# Substitutions in a minibinder against [ribosomal protein bS18]-alanine N-acetyltransferase

The target was [ribosomal protein bS18]-alanine N-acetyltransferase from Gammaproteobacteria.

Target sequence: MPIEDECHSHPWSEKTFRSCIGGRYFGKKLSEKLNEPDNIVGFYIGEYVIDEATLMDICVKPSNQGQGLGKKLLAQFINQAKVQGAVKIWLEVRAKNITAQMLYMNVGFIETGRRTGYYPSASGFGYEDAIVMCLSL

Starting binder sequence: MSRRLSFTLNDGDKSLSIDVELKSPDIREIIARFFRIIDRILKFLGDDDDDDVFFFLFEEGGDIYLIFTVDDKEFVLVLEN

The predicted pose of the binder on its target:
């Protein structure tokens, strides 16, 4: 799916999905009335375990970026996590994804750690650091 | 590993029949497949709603479930192993 390949806050891994016992994922998909296959506007995927939530993925189709949809989706995820009883929200984001980091900082996320060489580089050469961020609720 | 989803949805004199197979265990492909199915269901129901579709996603016994609600109707989509 093109939209999922174009934006990730925390890329899923096959091991993460298959090893999540007792956890549950939740998400929201933005509807598109043009309704062409593969024409998804945006989405988020979250995980809630015990009293903490993790933003697993958040994406907005490039043609819809710059309209505040990312901030809207993020606010919806945070509200849902609060409703489920989360006291902290975690995420990881590519170090070079400055737009996403600014979005997260603007709503109160704080950098708490960094994973060196965590992501394969989008250019296909080398690896990119992951920034670990937390929002206390 | 290969998973299948088959179901039929009827609404008066029209029906929607979905039969898909997914051979990839990649979560991104699984989610993309579910989203395409959701869009087909929404189109079939004639939903002009701009509201987001909220869903739960989980795995149990090798099967992958997605649960969502539209117009107060609950849909359970299952990719069976």
């Amino acid at each position: 799916m093109p939209i999922e390949d174009e934006c990730h806050s925390h890329p899923w891994s096959e091991k993460t999905f298959r090893s999540c016992i007792g956890g549950r994922y939740f998400g929201k998909k933005l509807s598109e009335k043009l309704n062409e296959p593969d024409n998804i506007v945006g989405f988020y995927i979250g995980e809630y375990v015990i009293d903490e939530a993790t933003l697993m993925d958040i994406c907005v189709k490039p043609s819809n970026q710059g309209q505040g949809l990312g901030k809207k989706l993020l606010a919806q995820f945070i509200n849902q996590a609060k409703v489920q009883g989360a006291v902290k929200i975690w995420l990881e984001v590519r170090a070079k994804n400055i737009t996403a980091q600014m979005l997260y900082m603007n709503v109160g996320f704080i950098e708490t750690g960094r994973r060196t060489g965590y992501y394969p580089s989008a250019s296909g050469f080398g690896y990119e650091d992951a920034i670990v961020m937390c929002l206390s609720l | 590993m290969s998973r299948r989803l088959s179901f039929t949805l009827n609404d008066g004199d029209k029906s929607l029949s979905i039969d898909v197979e997914l051979k990839s265990p990649d979560i991104r492909e699984i989610i993309a497949r579910f989203f395409r199915i959701i869009d087909r269901i929404l189109k079939f129901l004639g939903d002009d709603d701009d509201d987001d579709v909220f869903f739960f996603l989980f795995e149990e016994g090798g099967d992958i479930y997605l649960i969502f609600t539209v117009d107060d109707k609950e849909f359970v989509l299952v990719l069976e192993n």

All structures and binding outcomes were computed predictions, and none was measured experimentally.

## Trial 1: R28Y+F35L

The R28Y+F35L variant was predicted to bind far less strongly than the starting design, which remained the running best. It could not be placed reliably on the target. In the binder's first helix, R28 had only grazed the target, whereas F35 had rested against target K29, I40 and F43. Leucine may have filled that patch poorly, although neither substitution was tested alone.

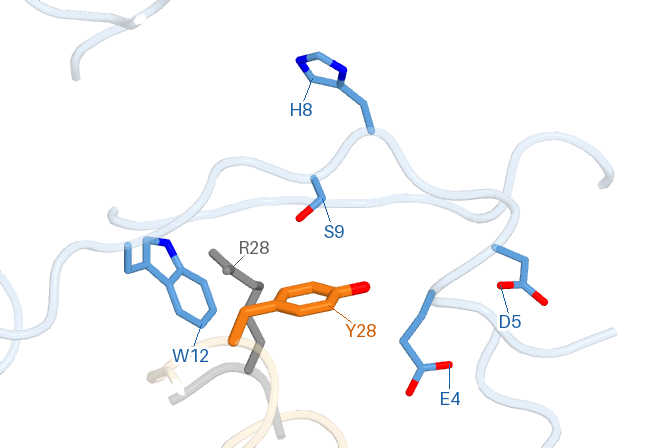
R28Y near target E4, H8 and W12, with the old side chain gray, the new one orange and target residues blue. These views use one predicted model apiece and draw its polar contacts as dashes; only those that persist from model to model count as bonds in the text.

## Trial 2: D52E+V53T

With D52E+V53T, predicted binding went up, and the variant became the running best. In the binder's third strand, E52 kept the aspartate's contacts with target K28 and L30, adding salt bridges to K28 and K72 and a hydrogen bond to Q76. Binder T53 preserved the backbone hydrogen bond to target K29. Glutamate's longer reach offered a plausible explanation, but the threonine may also have contributed.

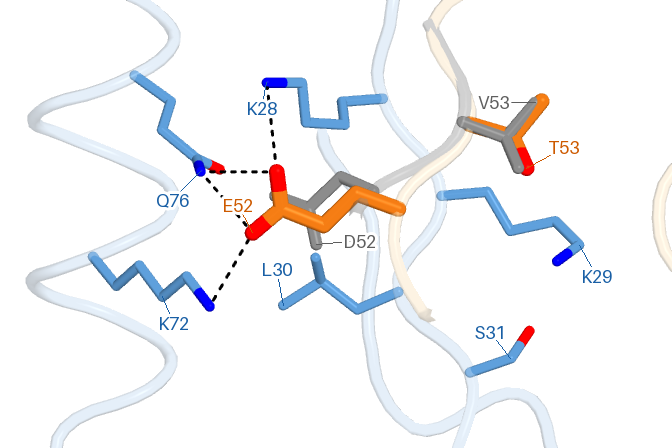
D52E+V53T with target K28, K29, L30, K72 and Q76.

## Trial 3: L42M+E52A+F55Y

In modelled binding, the L42M+E52A+F55Y variant was severely impaired, and no dependable complex emerged. Alanine could not reproduce the salt bridges of binder E52, while tyrosine added a hydroxyl where binder F55 had lain against target G27, K28 and I45. Either change could have been costly. Binder L42 had made little contact.

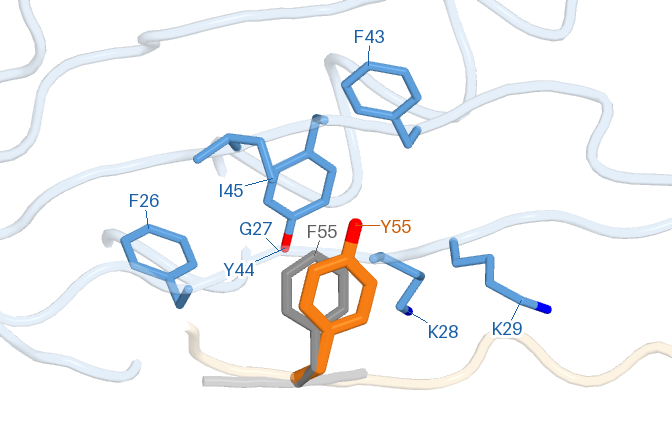
F55Y, superimposed on the earlier design's pose, with target G27, K28 and I45.

## Trial 4: D48E+E52P+F56I

As a result of D48E+E52P+F56I, predicted affinity decreased sharply. Binder P52 still touched target K28 and L30 but lacked the glutamate's polar contacts, and proline generally suits strands poorly. Binder I56 only brushed target F26, against which the phenylalanine had packed. Binder loop position 48 remained peripheral, so the strand substitutions seemed the likelier causes.

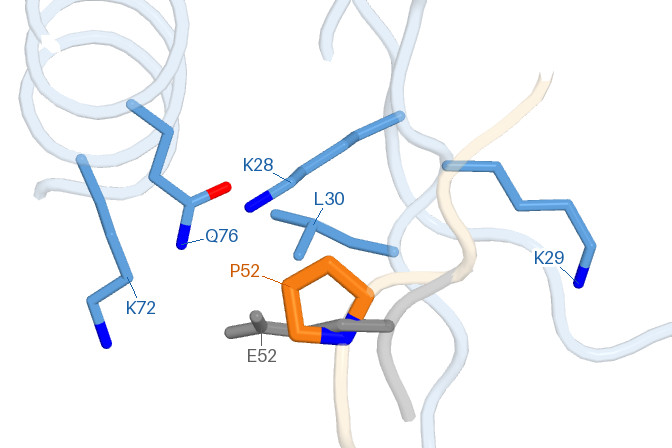
E52P with target K28, L30, K72 and Q76.

## Trial 5: F35D+D48M

F35D+D48M appeared to impair modelled binding greatly. Binder D35 formed a salt bridge with target K29 but gave up the ring's contacts with I40 and F43, and binder M48 found no stable partner. The binder shifted, and its E52 lost target K72 and Q76. The new charge pair apparently could not compensate for the lost contacts.

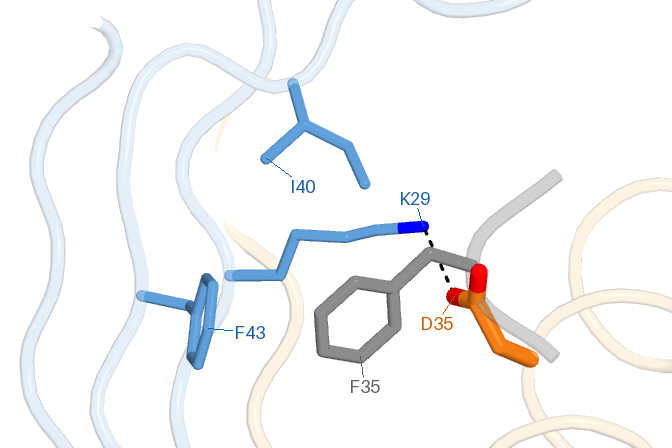
F35D with target K29, I40 and F43.

## Trial 6: I27V+D39I+F54S

The I27V+D39I+F54S variant was expected to bind much less strongly than the running best. Binder position 39 exchanged its salt bridge to target K29 for nonpolar contact with I40. Serine at binder position 54 lost the ring's packing against target F26, G27 and Q80. In the shifted complex, binder V27 met target F17, I21 and Y25 but no longer W12.

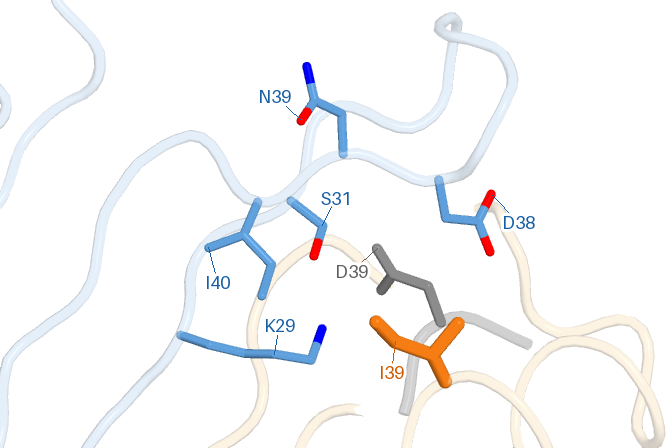
D39I with target K29, D38 and I40.

## Trial 7: I38L+E52H+L57V

With I38L+E52H+L57V, predicted binding went down steeply, leaving the binder's placement uncertain. Binder I38 had leaned on target K29, and binder L57 had paired with the backbone of target Y25. Histidine removed the negative charge facing target K28 and K72, a plausible cost that could not be separated from the other changes.

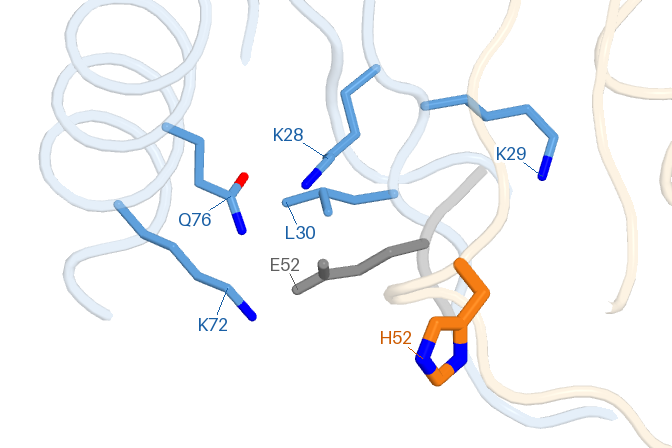
E52H, superimposed on the earlier design's pose, with target K28, K72 and Q76.

## Trial 8: I27S+D39Y

In computed binding, the I27S+D39Y variant was strongly impaired. The small, polar S27 of the binder retained target F17 but lost W12. Binder Y39 touched target P37 and hydrogen-bonded to the backbone of E36, in place of the salt bridge to K29. The binder moved, suggesting that the original helix contacts had helped to position it.

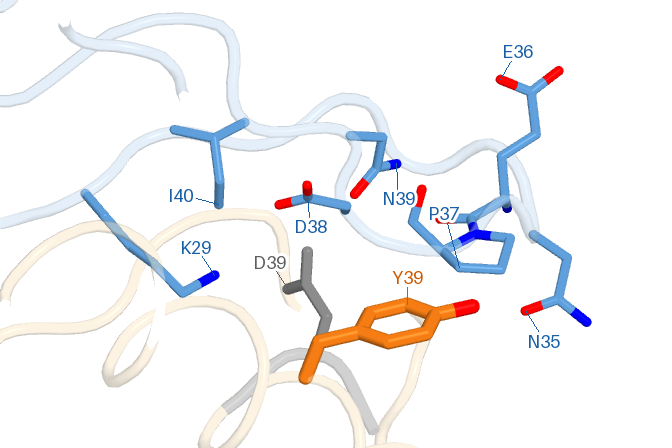
D39Y with target K29, E36 and P37.

## Trial 9: D49E+F55I+L57I

As a result of D49E+F55I+L57I, expected affinity decreased greatly. Both new isoleucines kept the strand's backbone hydrogen bonds, but binder I55 lost the ring's contacts with target K28 and I45. The complex rearranged, separating binder I27 from target W12 and binder F35 from target I40. Binder E49 made no lasting contact. Backbone pairing alone seemed insufficient to hold the original orientation.

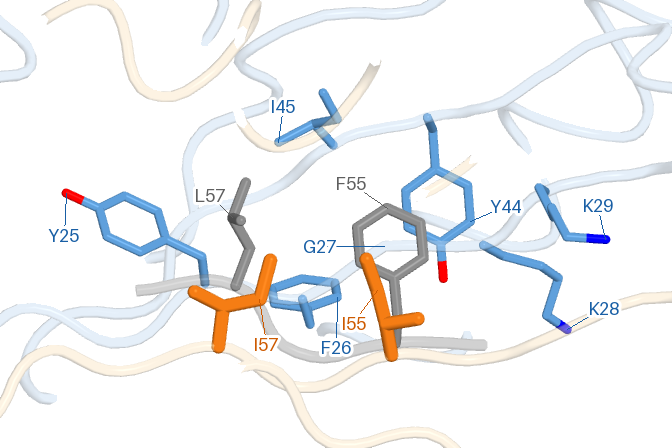
F55I+L57I with target Y25, G27, K28 and I45.

## Trial 10: I31G+F56V+E59I

I31G+F56V+E59I appeared to impair predicted binding severely, and no trustworthy arrangement was found. Binder I31 had contacted target I45, and binder F56 had contacted target F26, while binder E59 had been marginal. Glycine and valine removed nonpolar surface, and glycine may also have destabilized the helix.

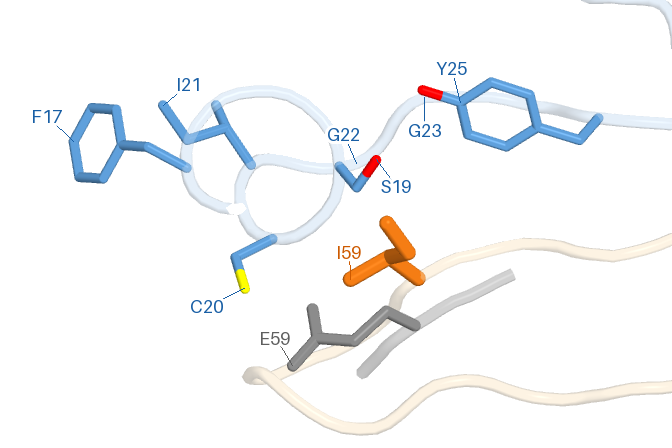
E59I with target I21, G22 and G23.

## Trial 11: F35W+E52T+E59D

The F35W+E52T+E59D variant was predicted to bind far more weakly than the running best and had no well-defined position. Tryptophan may have been too bulky for the site at target K29, I40 and F43, and threonine could not form the salt bridges of binder E52. E59D shortened a binder side chain that had scarcely reached the target.

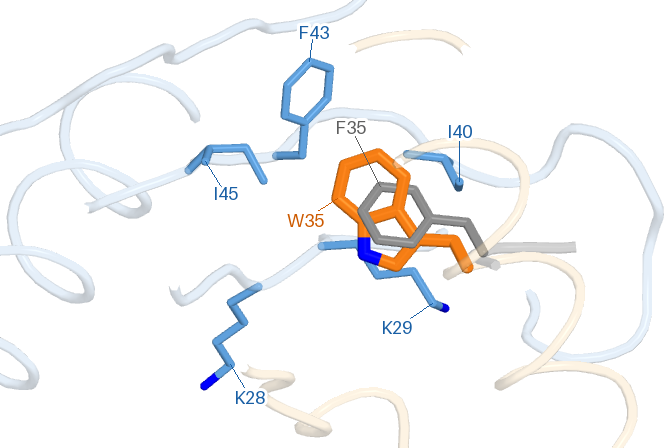
F35W with target K29, I40 and F43.

## Trial 12: K43E+E52I+T53P

With K43E+E52I+T53P, computed binding fell sharply, and the complex could not be modelled reliably. Binder T53 had paired with the backbone of target K29, and proline, lacking an amide hydrogen, probably disrupted that pairing. Isoleucine also removed the charge at binder position 52. Binder K43 had only skimmed target N35.

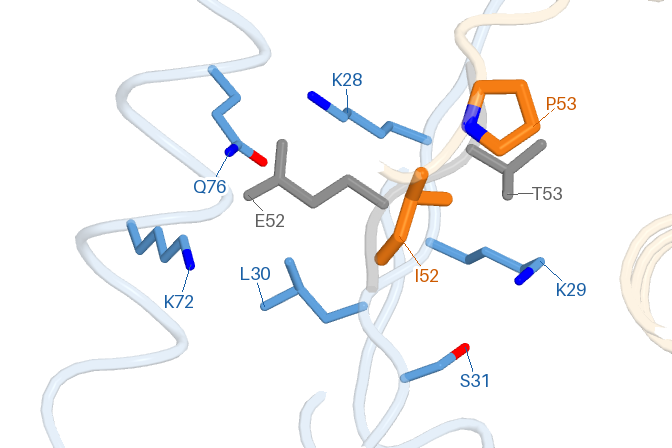
E52I+T53P with target K28, K29, K72 and Q76.

## Trial 13: L42A+F55I+F58D

In predicted binding, the L42A+F55I+F58D variant was heavily impaired. Binder A42 had no consistent contact, and binder D58 lay against target G23. As in trial 9, binder I55 kept target G27 but lost K28 and I45, and the binder shifted, its I27 leaving target W12 and F17. The recurrence implicated F55I, though it was never tested alone.

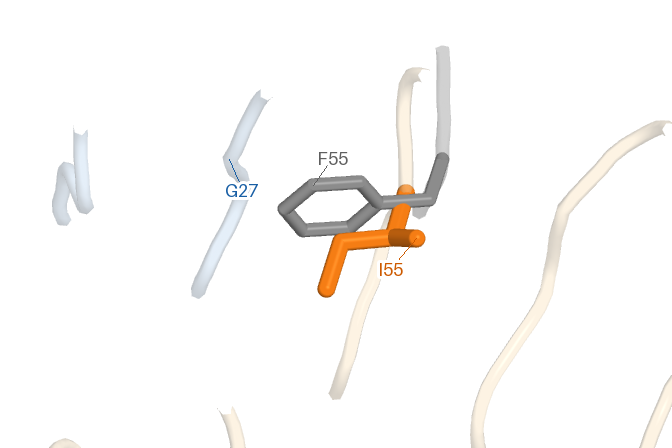
F55I with target G27, the old binder superimposed on the new pose.

## Trial 14: D39T+D49F+E59Q

As a result of D39T+D49F+E59Q, modelled affinity decreased steeply. Binder T39 lost the salt bridge to target K29 and made only glancing contacts. Binder positions 49 and 59 were peripheral both before and after, which made the missing charge pair the most likely explanation.

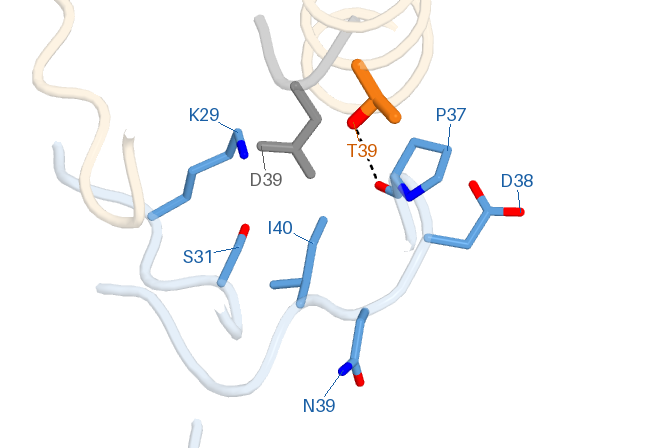
D39T with target K29, P37 and D38.

## Trial 15: D51S+L57V

D51S+L57V appeared to have little effect on predicted binding and was not carried forward. Binder S51 kept the backbone hydrogen bond to target S31, and binder V57 paired with target R24 as well as Y25. These positions may have tolerated change because they acted mainly through the backbone. Binder I27 and F55 lost target W12 and I45, respectively, so those losses did not always carry a net penalty.

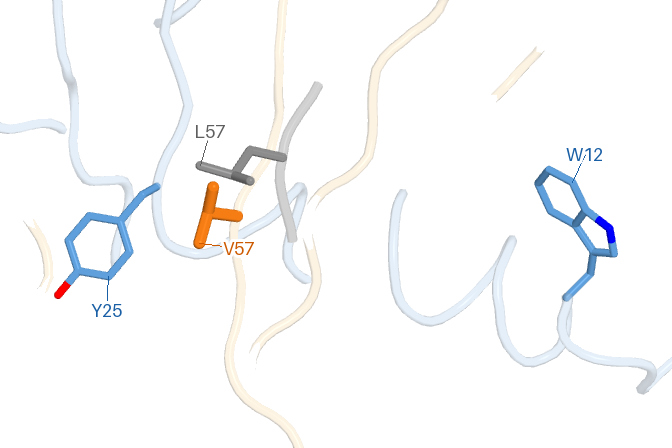
L57V with target W12 and Y25.

## Trial 16: T53R+F54Y

The T53R+F54Y variant was expected to bind much less strongly than the running best, and its placement was unresolved. Binder T53 had paired with target K29, so arginine may have brought like charges together. Tyrosine added a hydroxyl where binder F54 had fitted against target F26, G27 and Q80. The contacts could not distinguish these explanations.

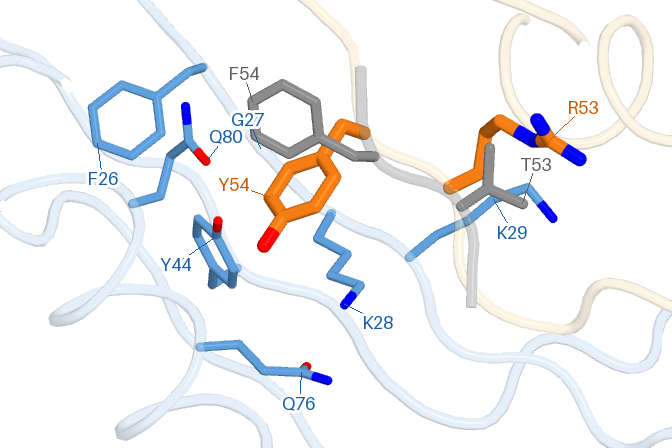
T53R+F54Y with target F26, G27, K29 and Q80.

## Trial 17: I27L+K43L+L57I

With I27L+K43L+L57I, predicted binding went up, and this variant replaced that of trial 2 as the running best. Binder L27 kept target W12 and exchanged F17 for I21 and Y25. Binder L43 settled against target N35, which the lysine had hardly reached, and binder I57 preserved the backbone pairing with target Y25. Binder R28 and L42 also gained contacts with target S13 and L34, respectively. Broader packing along the helix probably helped, although no single substitution could be credited.

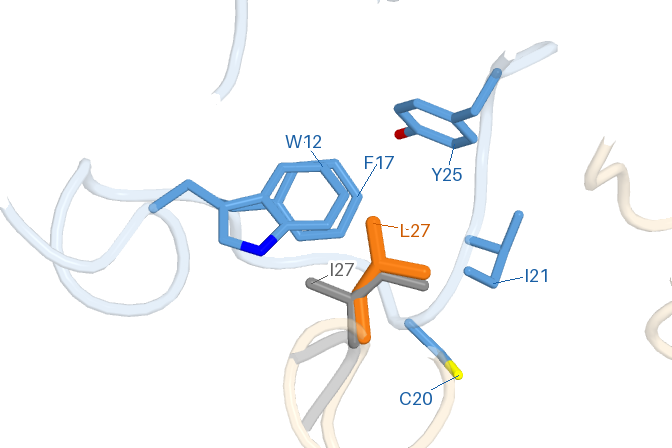
I27L with target W12, F17, I21 and Y25, the old binder superimposed on the new pose.

## Trial 18: L27Y+D39L+F58Q

In modelled binding, the L27Y+D39L+F58Q variant was greatly impaired relative to the new running best, and it yielded no credible complex. Tyrosine may have crowded the site at target W12, I21 and Y25. Leucine at binder position 39 could not form the salt bridge to target K29, and glutamine replaced a ring that had rested on target R24.

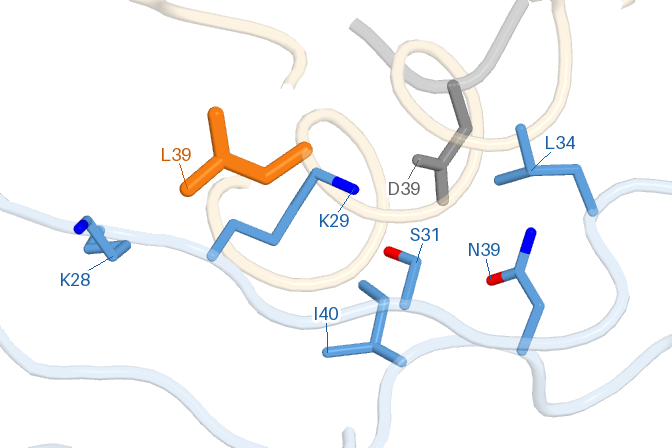
D39L, superimposed on the earlier design's pose, with target K29, L34 and I40.

## Final design: I27L+K43L+D52E+V53T+L57I

The best design combined the substitutions of trials 2 and 17. It was predicted to bind far better than the starting design, with a confidently modelled interface.

Final binder sequence: MSRRLSFTLNDGDKSLSIDVELKSPDLREIIARFFRIIDRILLFLGDDDDDETFFFIFEEGGDIYLIFTVDDKEFVLVLEN

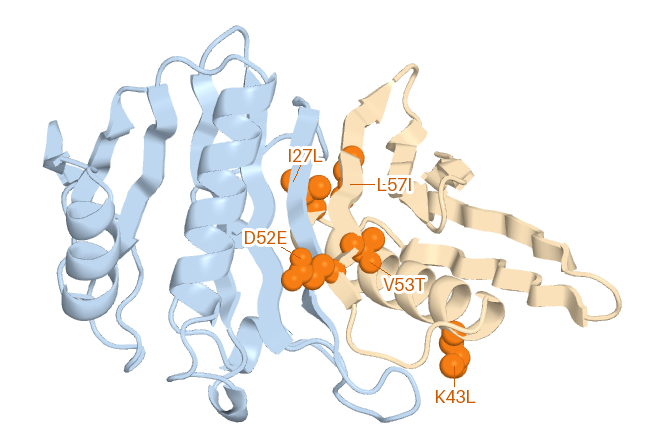
The final complex, with the target pale blue, the binder pale orange and side chains that differ from the start as orange spheres.

## What the predictions favored

The predictions favored a binder strand whose positions 51, 53, 55 and 57 paired with the backbone of target S31, K29, G27 and Y25. Serine was tolerated at binder position 51, and leucine, valine or isoleucine at 57. The preferred strand carried glutamate at 52, reaching target K28, K72 and Q76, and phenylalanines at 54 to 56, covering target F26, G27, K28 and I45.

On the binder helix, the favored residues were leucine or isoleucine at 27 and isoleucine at 31 near target W12, phenylalanine at 35 against target I40 and F43, and aspartate at 39 opposite target K29. Leucines at binder positions 42 and 43 extended the interface to target L34 and N35.

The predictions argued against removing the binder's negative charge at 39 or 52, placing proline in the pairing strand, or replacing the phenylalanines at 35 and 54 to 56, even where another aromatic residue was tried. Because every trial combined substitutions, these preferences for individual positions remained inferences.